Q: The target is a DUF3791 domain-containing protein from Clostridia, possibly a single domain of it: MTANPVLLQKKYARIVERFSERQKLSLNDALDCFYHSVTYRLISERVSNLHCMSDEYLMEELISEYDGKI

The starting minibinder is: SKKEMEEYFLTNVKLLKQFPQLLPSLRKSAKNMSPPYRKVAQKMLEKIAAAAEEMEAEEFEEEPSETTLKTLLLMMMRNLERLAIAAVAANN

A model of the two together, with the target as the first chain:
Amino acid sequence: MTANPVLLQKKYARIVERFSERQKLSLNDALDCFYHSVTYRLISERVSNLHCMSDEYLMEELISEYDGKI
Amino acid sequence: SKKEMEEYFLTNVKLLKQFPQLLPSLRKSAKNMSPPYRKVAQKMLEKIAAAAEEMEAEEFEEEPSETTLKTLLLMMMRNLERLAIAAVAANN
Repeated sequence: MTANPVLLQKKYARIVERFSERQKLSLNDALDCFYHSVTYRLISERVSNLHCMSDEYLMEELISEYDGKI
Repeated sequence: SKKEMEEYFLTNVKLLKQFPQLLPSLRKSAKNMSPPYRKVAQKMLEKIAAAAEEMEAEEFEEEPSETTLKTLLLMMMRNLERLAIAAVAANN
């Protein structure tokens, strides 16, 4: 029904952790990138039920967005 | 918005209930927050901690890794900062 906020926060933490490892960023820098991303904004605003997507899907979206900025 | 701030508050309450070991680190981080927000953040954190104590445990899950706990701590601090900024802005 409604997304459990604890489970959602744990999901975000897993995404940020994997992103940090993949992009060789500090956790703080990776979190900063995540919170400023379109990916996070869409999930938080519940535009497309993106919170239901797999961790891998969302991490790849975040990586794609990050690489596009570079 | 007011709804977003209530969500940040409740999220931190639920996270702190599930991970009470994070409270000492949260208190340290709140104490080090920028002067305009520090006192409000500390007060807000104690409200969050009190609410977590009153909350019934919702779910028990396997303990996350140390790295995941560190990431959750950072996320909770960002939520606390947002709450403090909004509270200061509302008083002006």

A: Everything said here about structures and binding is computed, not measured.

Q: What does the binder mutation R82V do?

A: Predicted affinity decreases. R82, in helix 4, only grazes target Y35. The valine variant cannot be placed reliably on the target, so contacts do not explain the loss.

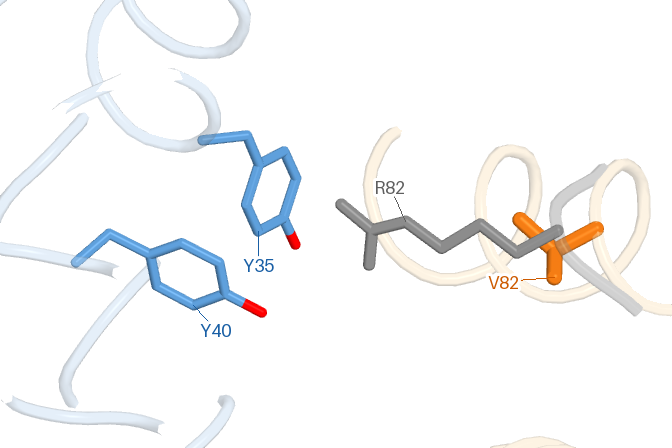
R82V beside target Y35 and Y40, with the old side chain gray, the new one orange and target residues blue. Dashes in these pictures mark polar contacts in a single prediction; the description keeps to bonds found in a majority of the models.

Q: What about E61Q, T68Q and L74M together?

A: They lower predicted affinity. In the template, loop residue E61 has no stable partner, while in helix 4, T68 hydrogen-bonds to target E17 and L74 rests against target L27. The variant's binding geometry is uncertain, and no single mutation can be blamed.

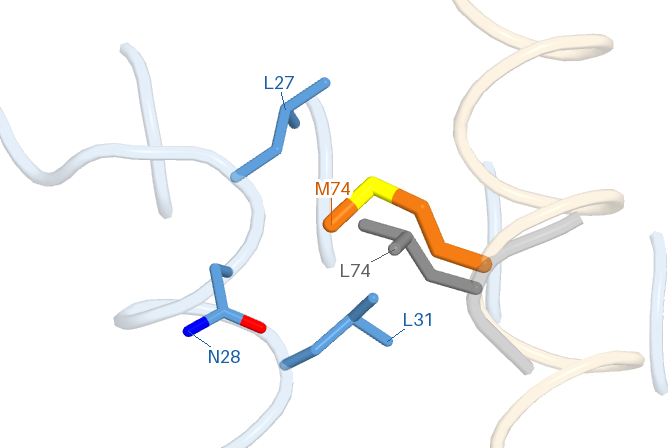
L74M with target L27, N28 and L31.

Q: And T68Q with K14A and F60Y?

A: Predicted affinity increases, and this variant becomes the template. In helix 1, A14 gives up the lysine's contact with target P5 and just brushes V6. Loop position 60, previously unengaged, now meets target N4, V6 and L7, hydrogen-bonding to N4. The longer Q68 reaches the backbone of target K10 and keeps a hydrogen bond, through backbone, with E17. These polar links may help, but the mutations share the credit.

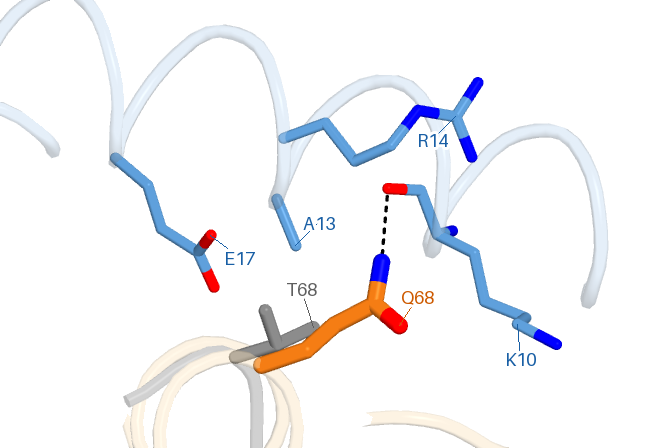
T68Q with target K10, A13, R14 and E17.

Q: How does L74I fare?

A: It decreases predicted affinity. Leucine lies against target L27, whereas the isoleucine variant finds no dependable binding arrangement. Both are hydrophobic, so shape may matter.

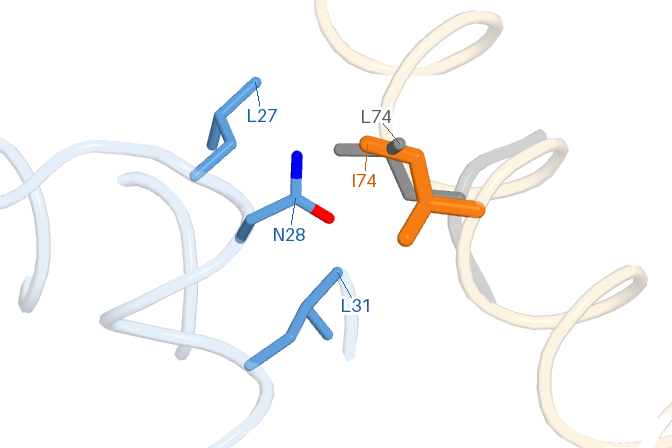
L74I near target L27, N28 and L31.

Q: What happens with T11Q in helix 1?

A: Predicted affinity goes down. Either residue touches target Q9. Binder Q18 gains contact with target V6, and binder M75 with Y35, but binder R78 loses its hydrogen bond to target N28. The longer side chain may shift how the binder sits.

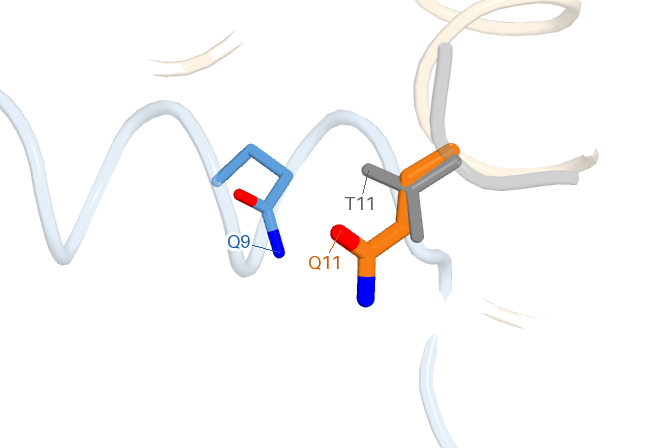
T11Q beside target Q9.

Q: And L74V?

A: Here predicted affinity decreases, with no trustworthy model of the complex. Valine, like isoleucine, branches close to the backbone, which may suit this helix and its contact with target L27 less well than leucine does.

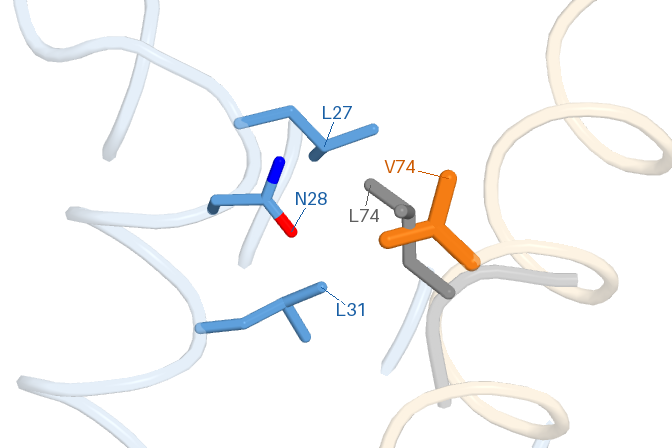
L74V with target L27, N28 and L31.

Q: What does T71I do in helix 4?

A: Predicted affinity increases greatly, making this the new template. Threonine touches target A13, V16 and E17 and hydrogen-bonds to E17. Isoleucine gives up that bond but keeps those neighbors and reaches target L27, probably covering this largely nonpolar patch better. Meanwhile, binder S65 picks up a hydrogen bond to E17, and Q68 loses its bond to the target K10 backbone.

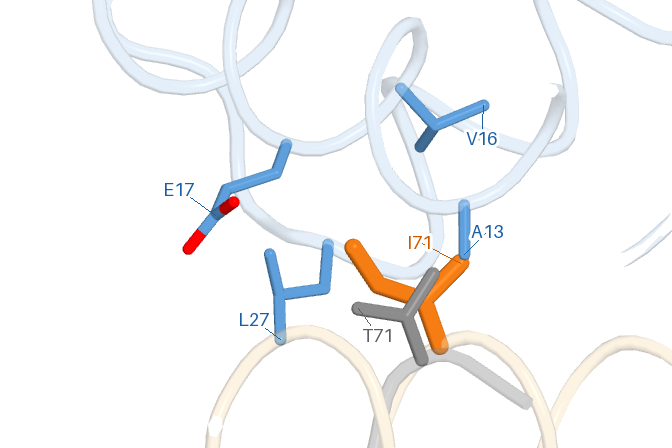
T71I among target A13, V16, E17 and L27.

Q: What about L15N, E58Y and E61P?

A: The combination sharply decreases predicted affinity. L15, in helix 1, nestles against target V6 and Q9, while the polar asparagine hardly reaches V6. In the loop, Y58 touches target N4 without the glutamate's hydrogen bond, and position 61 stays unengaged. Either lost interaction could matter, as could proline's backbone rigidity.

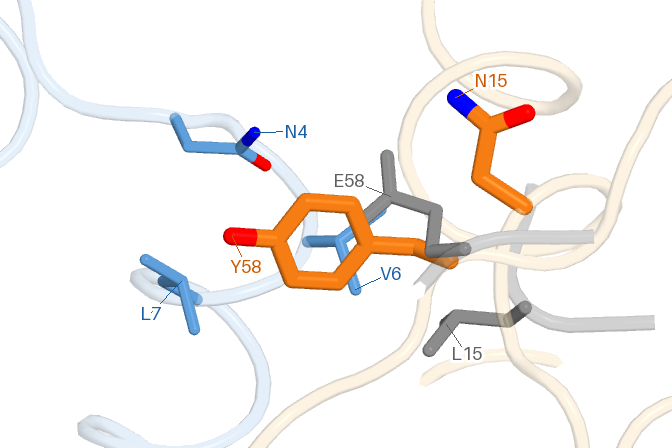
L15N and E58Y near target N4, V6 and L7, with the old binder superimposed on the new pose.

Q: How does I71L compare?

A: Predicted affinity is essentially unchanged, so the template keeps I71. Leucine covers the same target residues, A13, V16, E17 and L27, suggesting that hydrophobic bulk matters more here than branching.

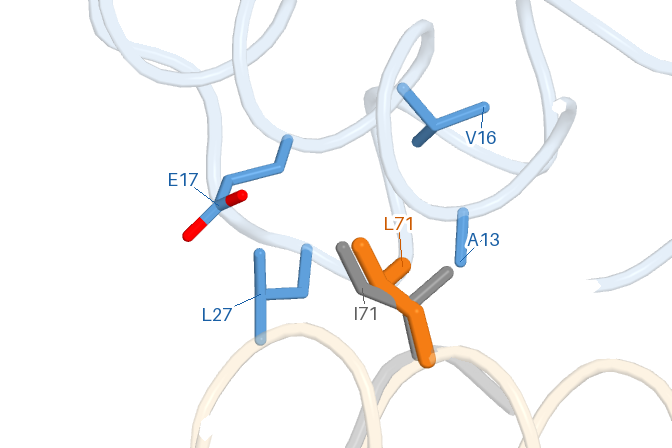
I71L among target A13, V16, E17 and L27.

Q: What comes of T11Y, F19R and E62Q?

A: A large decrease in predicted affinity. Y11 adds target P5 to its Q9 contact. In the loops, F19 lies against target K10, and arginine brings a positive charge near that lysine, while Q62 loses the backbone hydrogen bond that E62 makes with it. Repulsion is a plausible cause, though untested alone.

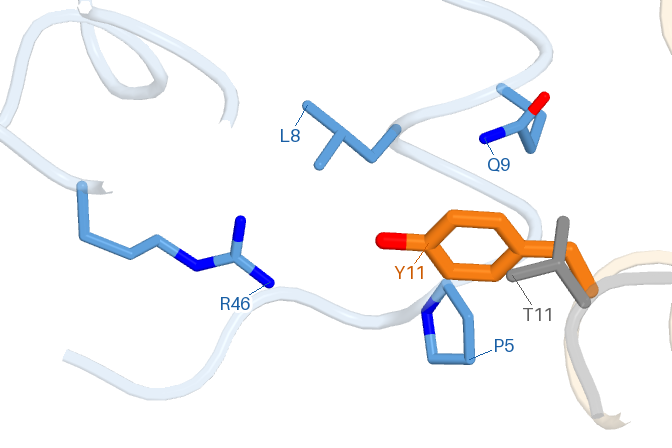
T11Y with target P5, L8, Q9 and R46.

Q: And L15I, E61Q and M75L?

A: Predicted affinity falls steeply. I15 keeps target Q9 but loses V6, and Q61 only skims target L7. In helix 4, M75 spans target Q9, Y12 and L31, whereas leucine meets L31 and Y35. Binder R78 also loses its bond to target N28. Methionine's flexible reach may fit this spot better.

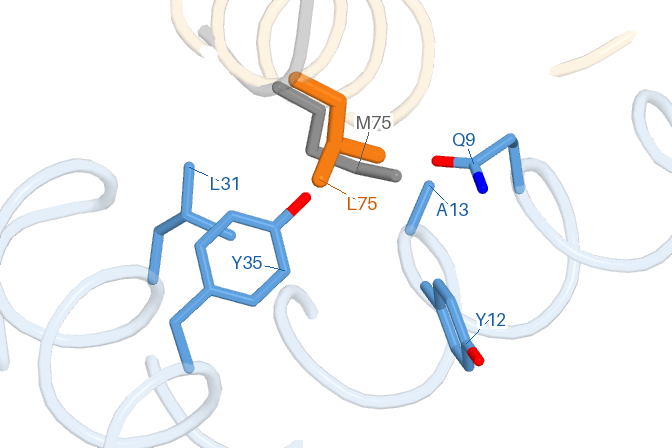
M75L with target Q9, Y12, A13, L31 and Y35.

Q: What does L72S do in helix 4?

A: It strongly decreases predicted affinity. Leucine sits against target Q9 and A13, while the small, polar serine scarcely meets A13. Binder E62 also loses its link to target K10, and binder Q68 its contact with A13, so leucine probably both fills space and steadies its neighbors.

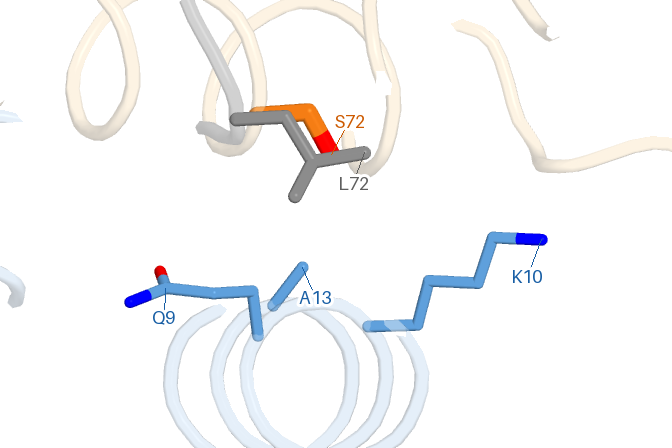
L72S near target Q9, K10 and A13.

Q: And L15I alone?

A: Predicted affinity holds about level, and the template stays. Isoleucine preserves leucine's contacts with target V6 and Q9. The earlier loss therefore probably involves M75L, E61Q or the combination.

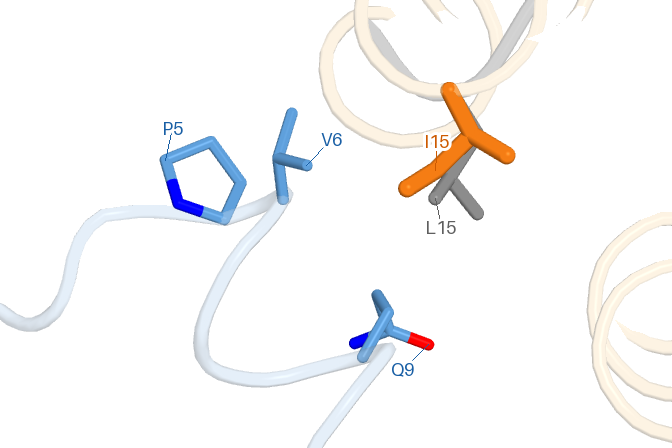
L15I beside target P5, V6 and Q9.

Q: What about S65E, K70N and L74N?

A: Together they decrease predicted affinity substantially. Loop residue S65 hydrogen-bonds to target E17, where glutamate instead sets like charges side by side. In helix 4, N70 retains little of lysine's contact with target L27, and N74 shifts from L27 to L31. Repulsion and an uncovered L27 may both contribute.

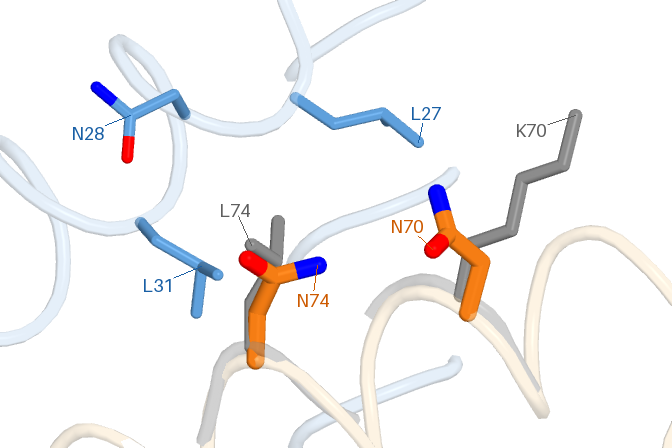
L74N and K70N with target L27, N28 and L31.

Q: How does I71W fare?

A: Predicted affinity drops a long way. Isoleucine fits among target A13, V16, E17 and L27, but the tryptophan variant has no reliable placement. Its rings are probably too large for a site that accepts isoleucine or leucine.

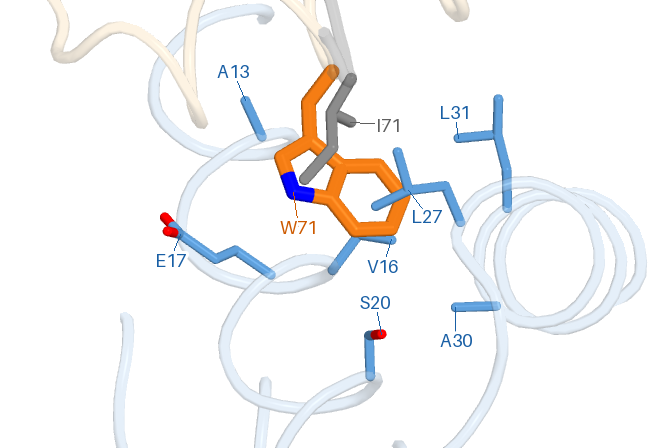
I71W with target A13, V16, E17, S20, L27, A30 and L31.

Q: What happens with E61I, S65H and Q68R?

A: There is a large decrease in predicted affinity. R68 trades glutamine's hydrogen bond to target E17 for a salt bridge, but also lies against the positively charged target R14. H65 loses serine's bond to E17, and I61 only grazes target K10. The bonds from binder E62 to target K10 and binder R78 to target N28 vanish too. The salt bridge apparently cannot offset these losses.

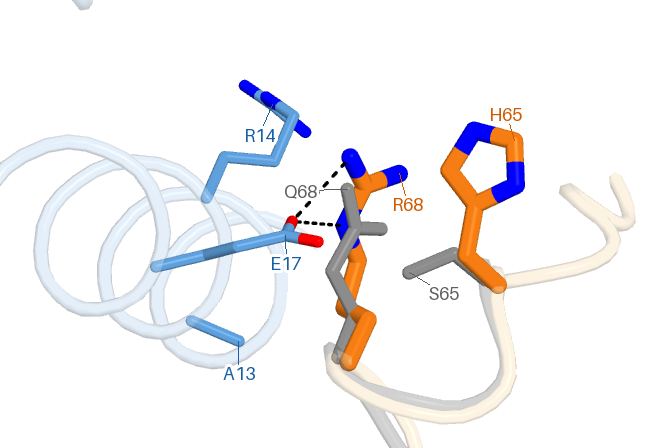
Q68R and S65H near target A13, R14 and E17.

Q: And F9Y, Q18E and S65T?

A: Predicted affinity barely moves, leaving the template in place. In helix 1, position 9 stays clear of the target, and E18 touches target V6 as glutamine does. T65 keeps a hydroxyl and the hydrogen bond to target E17.

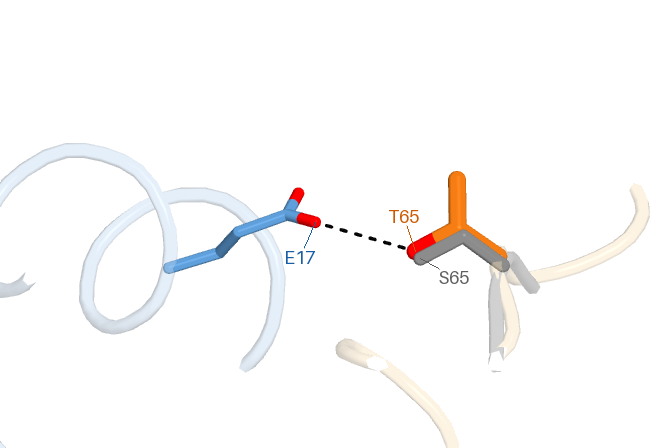
S65T beside target E17.

Q: Which design is best overall?

A: The template carrying K14A, F60Y, T68Q and T71I, with a confidently modelled interface and far higher predicted affinity than the start. Neither A14 nor Y60 keeps a steady target contact in it. Its sequence is: SKKEMEEYFLTNVALLKQFPQLLPSLRKSAKNMSPPYRKVAQKMLEKIAAAAEEMEAEEYEEEPSETQLKILLLMMMRNLERLAIAAVAANN

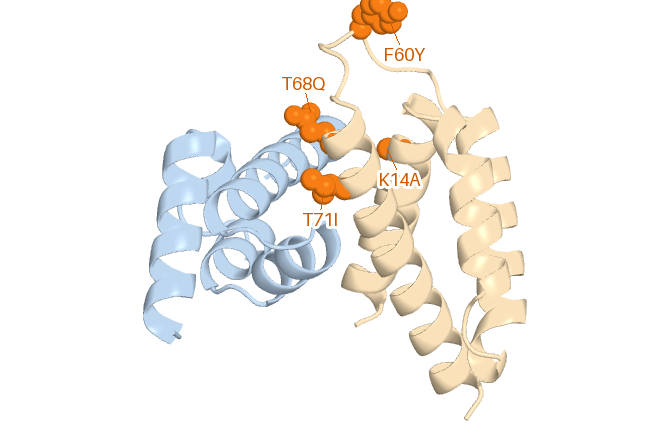
The final complex, with the target pale blue, the binder pale orange and side chains that differ from the start as orange spheres.

Q: What does this target want from a binder?

A: The predictions favor a hydrophobic face on binder helix 4: isoleucine or leucine at 71 against target A13, V16 and L27, leucine at 72 over Q9 and A13, leucine at 74 against L27, and probably methionine at 75 by Y12 and L31. In helix 1, they favor threonine at 11 and leucine or isoleucine at 15, near target Q9 and V6.

Polar contacts surround this face. Serine or threonine at 65 and glutamine at 68 bond to target E17, binder E58 and E62 reach target N4 and K10, and binder R78 links target N28 and D32.

The predictions argue against tryptophan at 71, serine at 72, isoleucine or valine at 74, glutamine at 11 and valine at 82. Less certainly, since these appear only in combinations, they disfavor a positive charge beside target K10 and a negative charge beside target E17.